# Side-chain edits in a minibinder against the toxin RelE

The target is the addiction module toxin RelE from the Parcubacteria group, or possibly one domain of it.

Target sequence: MEDSRSPNVSHIVYSPNFERVVRKCKKKDHNLFEQLSNQMEKIIREPILGKPLRYTLKNRRRLHVGSFVLVYEFYNGELRFIDFAHHDRVYKNQ

Starting binder sequence: SKIEEKIKLLKREARRSRDAIQENQYLINLMEWFIRVGNDDNDERILRRIKKSKEDKKEYEKEYKEVIKQIKEAEKELIKELS

Modelled complex:
Amino acid sequence: MEDSRSPNVSHIVYSPNFERVVRKCKKKDHNLFEQLSNQMEKIIREPILGKPLRYTLKNRRRLHVGSFVLVYEFYNGELRFIDFAHHDRVYKNQ
Amino acid sequence: SKIEEKIKLLKREARRSRDAIQENQYLINLMEWFIRVGNDDNDERILRRIKKSKEDKKEYEKEYKEVIKQIKEAEKELIKELS
Repeated sequence: MEDSRSPNVSHIVYSPNFERVVRKCKKKDHNLFEQLSNQMEKIIREPILGKPLRYTLKNRRRLHVGSFVLVYEFYNGELRFIDFAHHDRVYKNQ
Repeated sequence: SKIEEKIKLLKREARRSRDAIQENQYLINLMEWFIRVGNDDNDERILRRIKKSKEDKKEYEKEYKEVIKQIKEAEKELIKELS
């Protein structure tokens, strides 16, 4: 039986911007916060779960949570949560 | 050999237990961060999840220690077999 191995998280970093938006989400929208919480737990178990954002941003990944987008990076064991924002805002700065 | 096969299986079990310990630790850290972010020391739902993850981590730590002990015992037997 082949041994399937996932990349391991060795530490987690939360950007100040991410902390601010999560705090607002927890206060304003319990359902969205629960969805965000569940996705963050899945990312900890499987950091490459989110899709790469762009070719030139190879460590940056995104995951949709309803109409919002969770943006994070994973490289060399470091899991960095960057942003959580409505998709309109995330994709306007193409 | 039979002993070598036993060691391989035990090492696979040890890796699973180690991964589960690490996973639960980071889940605990995440949930503690959620409490701090919300200034919500009495979030009973998150506190229950923390307690559960701590309990799970402790069980995997017990399993890991036992499996490591069995690996060491099996490695000693392998050395005798090869000598």

All structures and binding outcomes described here are predicted by computation rather than measured.

Step 1. Leu27→Glu, in the binder's first helix, ranks worse than the starting design, which remains the template for further edits. Leucine packs against target Glu41 and Ile44, whereas glutamate gives up that packing and brings a negative charge close to Glu41. Both effects probably contribute, although contacts also shift at binder Tyr26 and Phe34.

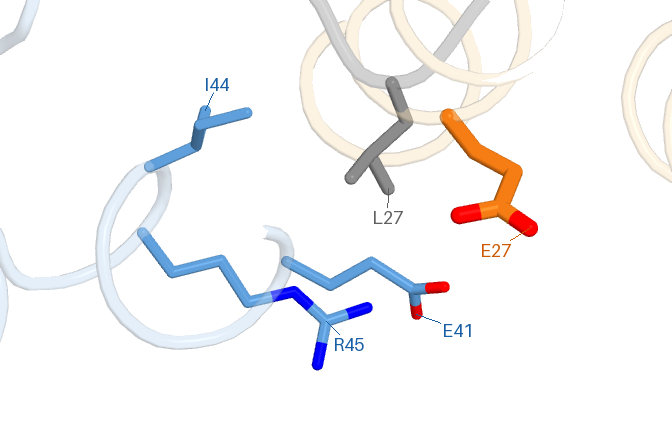
Leu27→Glu beside target Glu41, Ile44 and Arg45, with the old side chain gray, the new one orange and target residues blue. Each close-up shows one of several predicted models, with close polar atoms joined by dashes; only those that persist from model to model count as bonds in the text.

Step 2. Phe34→Leu, also in the first helix, leaves the ranking about level and is not kept. The ring touches target Val22, Phe33, Ser37 and Met40, while leucine reaches only Phe33 and Ser37. A smaller hydrophobic side chain appears sufficient on this largely nonpolar patch.

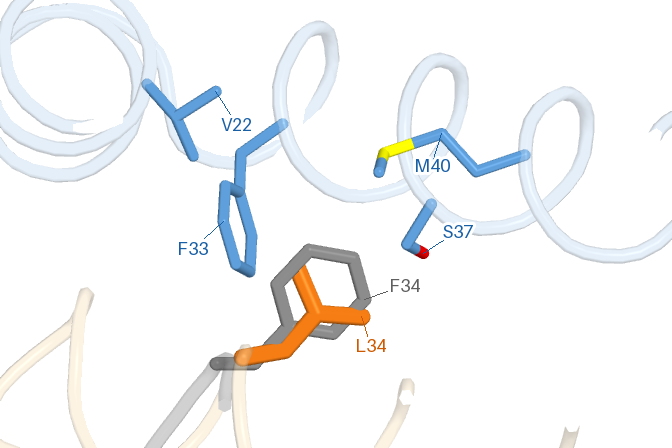
Phe34→Leu with target Val22, Phe33, Ser37 and Met40.

Step 3. With Val37→Ala, late in the first helix, the design ranks worse, so valine stays. Its branched side chain rests against target Glu19, Val22 and Arg23. Alanine is left with a backbone hydrogen bond to Arg23, and binder Gly38 gains one to target Lys26. These bonds apparently do not make up for the lost packing.

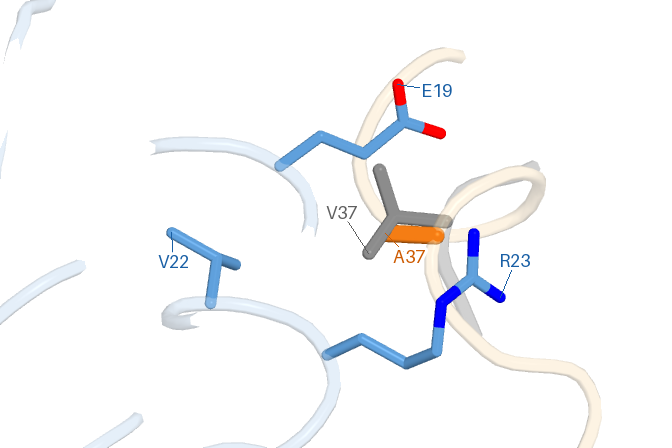
Val37→Ala with target Glu19, Val22 and Arg23.

Step 4. Leu27→Tyr ranks about the same as the template and is set aside. Tyrosine preserves the packing against target Glu41 and Ile44 and adds a hydrogen bond to target Arg45. The ring seems an adequate substitute for leucine's nonpolar surface, with no evident net benefit from the extra bond.

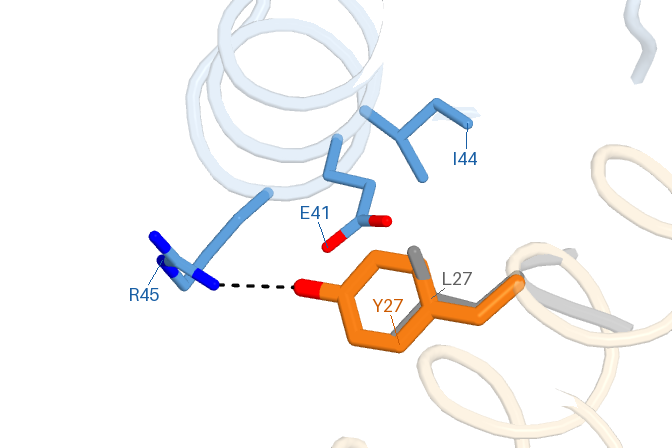
Leu27→Tyr with target Glu41, Ile44 and Arg45.

Step 5. Gly38→Thr, at the end of the first helix, ranks better and becomes part of the template. Glycine only grazes target Lys26, whereas threonine packs against it, plausibly filling a small gap. Elsewhere, a hydrogen bond to target Ser37 passes from binder Arg49 to binder Arg45, and the backbone of binder Phe34 loses its bond to Lys26.

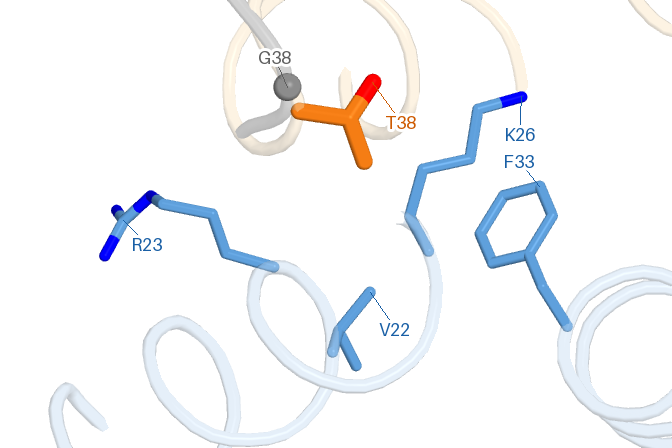
Gly38→Thr with target Val22, Arg23, Lys26 and Phe33.

Step 6. The first-helix edit Tyr26→Gln ranks better and is carried forward alongside Thr38. Both side chains hydrogen-bond to the backbone of target Ser10, but the packing moves from target Ser10 and Ile12 to Val9. Binder Asp19 also gains packing against target Asn8, as does binder Leu27 against target Arg45. The slimmer, flexible glutamine may let the helix settle more comfortably against this target loop while preserving the bond.

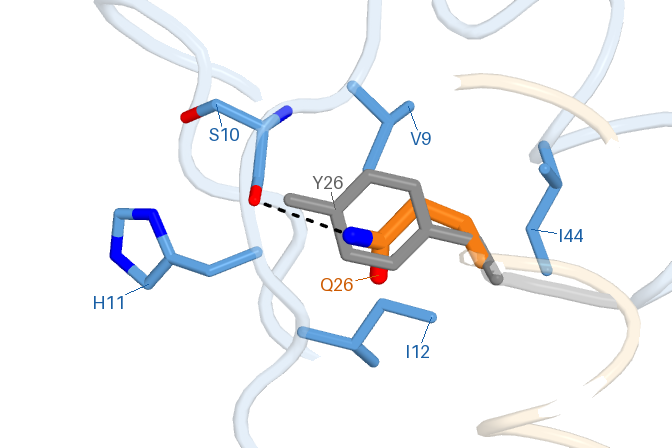
Tyr26→Gln with target Val9, Ser10, His11, Ile12 and Ile44.

Step 7. Leu27→Asp ranks far worse than the updated template and is dropped. Leucine's packing against target Glu41, Ile44 and Arg45 disappears, and the short acidic side chain sits near the like charge of Glu41. Aspartate does form a salt bridge with target Arg45, but binder Glu23 loses its own bridge to that residue. The exchange probably offers little to offset the missing nonpolar contact.

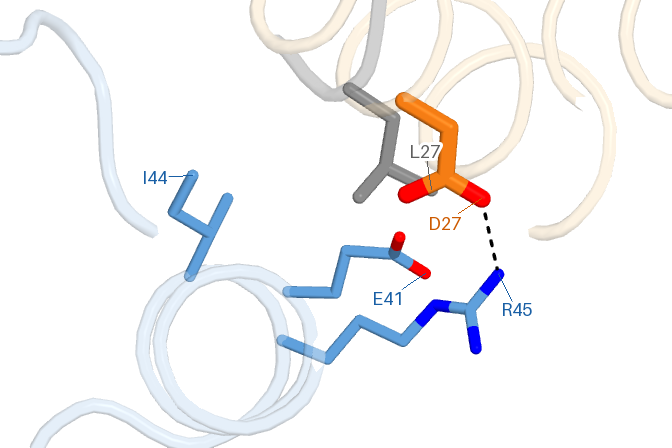
Leu27→Asp with target Glu41, Ile44 and Arg45.

Step 8. After Leu27→Asn the design ranks far worse, and leucine is retained. Asparagine makes only a glancing contact with target Glu41 and no longer packs against Ile44 or Arg45, while binder Asp19 loses its hold on target Asn8. Because asparagine is neutral, charge repulsion cannot explain all the losses at this position. Reduced packing is the likelier common cause, consistent with the tolerance of tyrosine.

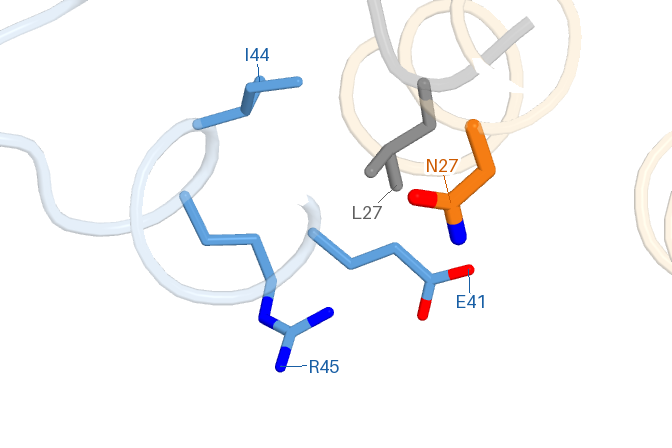
Leu27→Asn with target Glu41, Ile44 and Arg45.

Step 9. Thr38→Tyr ranks far worse, leaving the template as it is. In the current template, threonine lies against both Lys26 and Phe33 of the target, while tyrosine keeps only Lys26. Packing is also lost between binder Leu27, Phe34 and Asp40 and target Arg45, Val22 and Lys26, respectively, although binder Val37 gains some against target Arg23. The ring may be too bulky for a space that suits threonine.

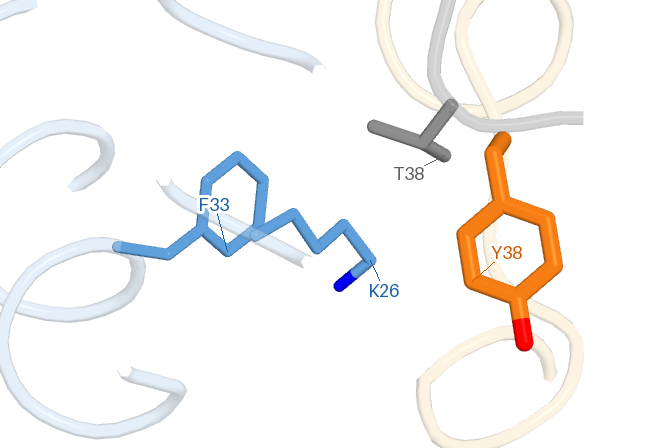
Thr38→Tyr with target Lys26 and Phe33.

Step 10. Asp43→Pro, in the loop between the binder's helices, ranks worse and is not adopted. Aspartate forms a salt bridge with target Lys26, but proline has no lasting contact with the target. Nearby binder Asp40 also stops packing against Lys26, among other losses. The missing charge pair is a likely cause, though proline's restricted backbone could also reshape the loop.

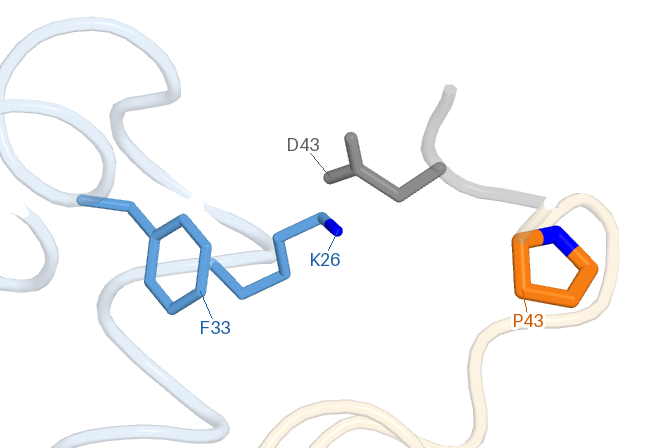
Asp43→Pro with target Lys26 and Phe33.

Step 11. With Trp33→Ile in the first helix, the design ranks far worse, so tryptophan stays. Its broad indole ring spans target Tyr14, Phe18, Glu19 and Val22 and hydrogen-bonds to Glu19. Isoleucine reaches only Tyr14. It seems too small to cover this partly aromatic surface, even though binder Val37 picks up contact with Val22.

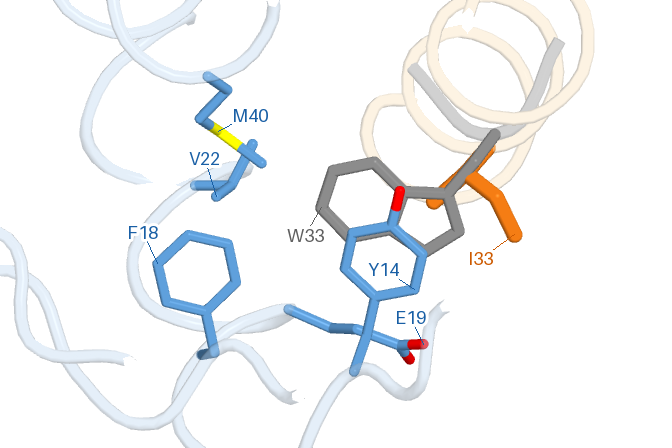
Trp33→Ile with target Tyr14, Phe18, Glu19, Val22 and Met40.

Step 12. Met31→Arg, in the first helix, makes no appreciable difference to the ranking and is not kept. Methionine's packing against target Glu41 gives way to a salt bridge with the same residue. The new positive charge also lies close to target Arg45, so attraction and repulsion may roughly cancel.

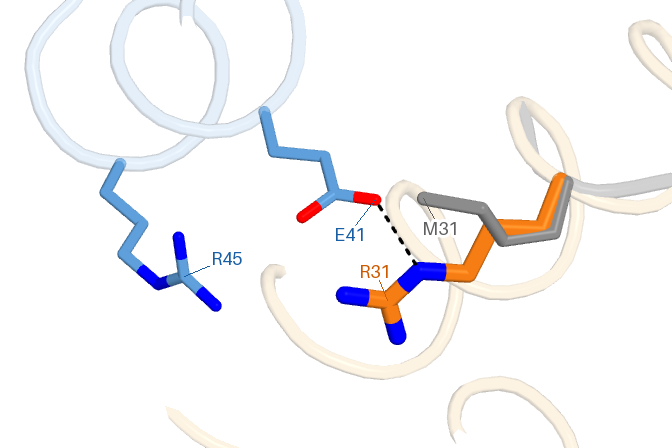
Met31→Arg with target Glu41 and Arg45.

Step 13. Phe34→Leu, now made on the template carrying Gln26 and Thr38, again ranks about the same, and phenylalanine remains. Leucine keeps contact with target Phe33 but not with Val22, Ser37 or Met40. Binder Ile46 gains contact with Phe33, which may compensate in part. Binder Trp33 loses its hydrogen bond to target Glu19 without an evident penalty, suggesting that this bond is dispensable.

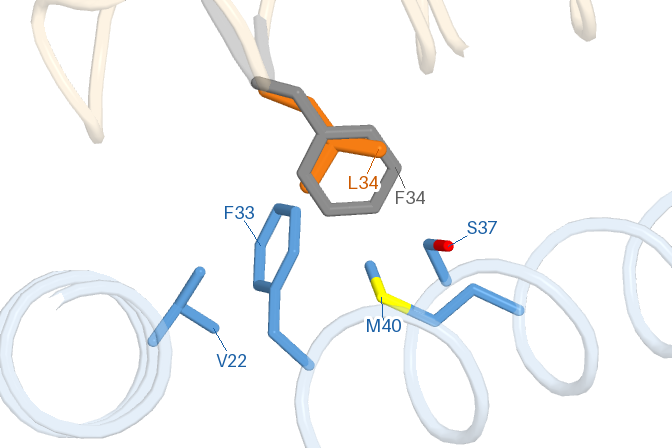
Phe34→Leu with target Val22, Phe33, Ser37 and Met40.

Step 14. Met31→Tyr ranks on a par with the template and is not carried forward. Tyrosine packs against target Glu41 as methionine does and adds a hydrogen bond to it, while binder Leu27 loses contact with target Arg45. With methionine, arginine and tyrosine ranking alike, this position appears tolerant of varied chemistry.

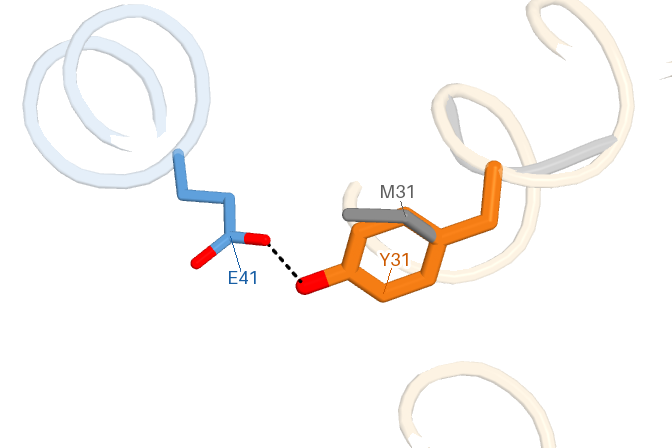
Met31→Tyr with target Glu41.

Step 15. The ranking is essentially unchanged by Asp19→Leu, earlier in the first helix, and the template keeps aspartate. The edit removes a salt bridge to target Arg5 and a hydrogen bond to target Asn8, while preserving the packing against Asn8. These polar bonds to a target loop may contribute little overall, perhaps because water competes for the same groups.

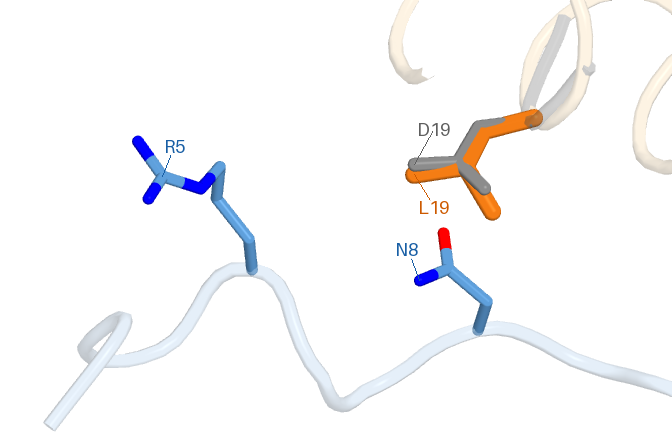
Asp19→Leu with target Arg5 and Asn8.

Step 16. Trp33→Leu ranks far worse and is discarded. Like isoleucine, leucine touches only target Tyr14, giving up Phe18, Glu19 and Val22. Added packing of binder Val37 against target Val22 and Arg23 does not rescue the design. Two differently branched aliphatic residues thus fare alike, which points to the area of the tryptophan ring as the important feature.

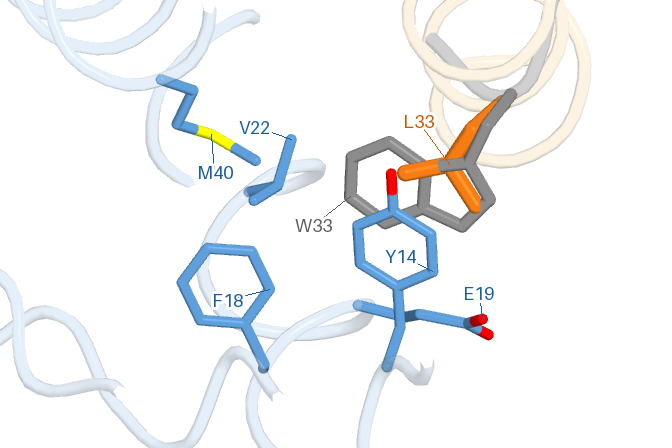
Trp33→Leu with target Tyr14, Phe18, Glu19, Val22 and Met40.

The best design overall is the template from step 6, carrying Gly38→Thr and Tyr26→Gln. It ranks far better than the starting design, and its interface is predicted with confidence.

Final binder sequence: SKIEEKIKLLKREARRSRDAIQENQQLINLMEWFIRVTNDDNDERILRRIKKSKEDKKEYEKEYKEVIKQIKEAEKELIKELS

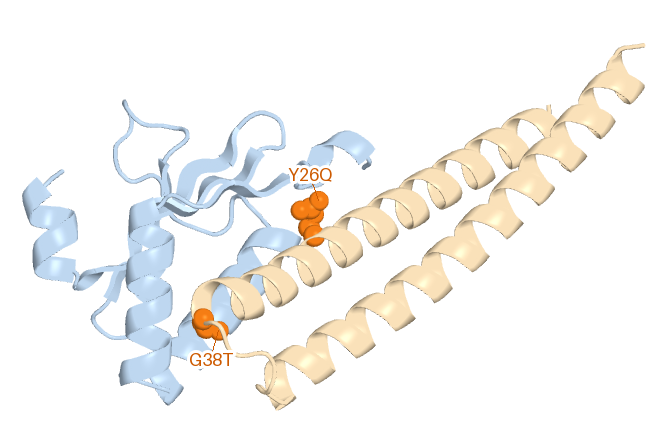
The final complex, with the target pale blue, the binder pale orange and the edited side chains Gln26 and Thr38 as orange spheres.

Against this target, the predictions favor broad nonpolar coverage along the binder's first helix. Position 33 does best with tryptophan spread across target Tyr14, Phe18, Glu19 and Val22. Position 27 calls for leucine or tyrosine against target Glu41 and Ile44, and position 37 prefers valine to alanine. Binder Leu30 lies among these residues, touching target Tyr14, Met40, Glu41 and Ile44, but its contribution is untested. The same holds for the salt bridges from binder Glu23, Arg45 and Arg49 to target Arg45, Glu34 and Glu41, respectively.

Around this core, the predictions favor glutamine at binder position 26, bonded to the backbone of target Ser10, along with a compact threonine at 38 and an aspartate at 43, both engaging target Lys26. Binder positions 19, 31 and 34 accept the alternatives tried without gain. They disfavor acidic or short polar residues at 27, smaller aliphatic residues at 33, a trimmed side chain at 37, a bulky ring at 38 and proline at 43. A new salt bridge or hydrogen bond is not expected to improve binding reliably, particularly where it comes at the cost of close packing.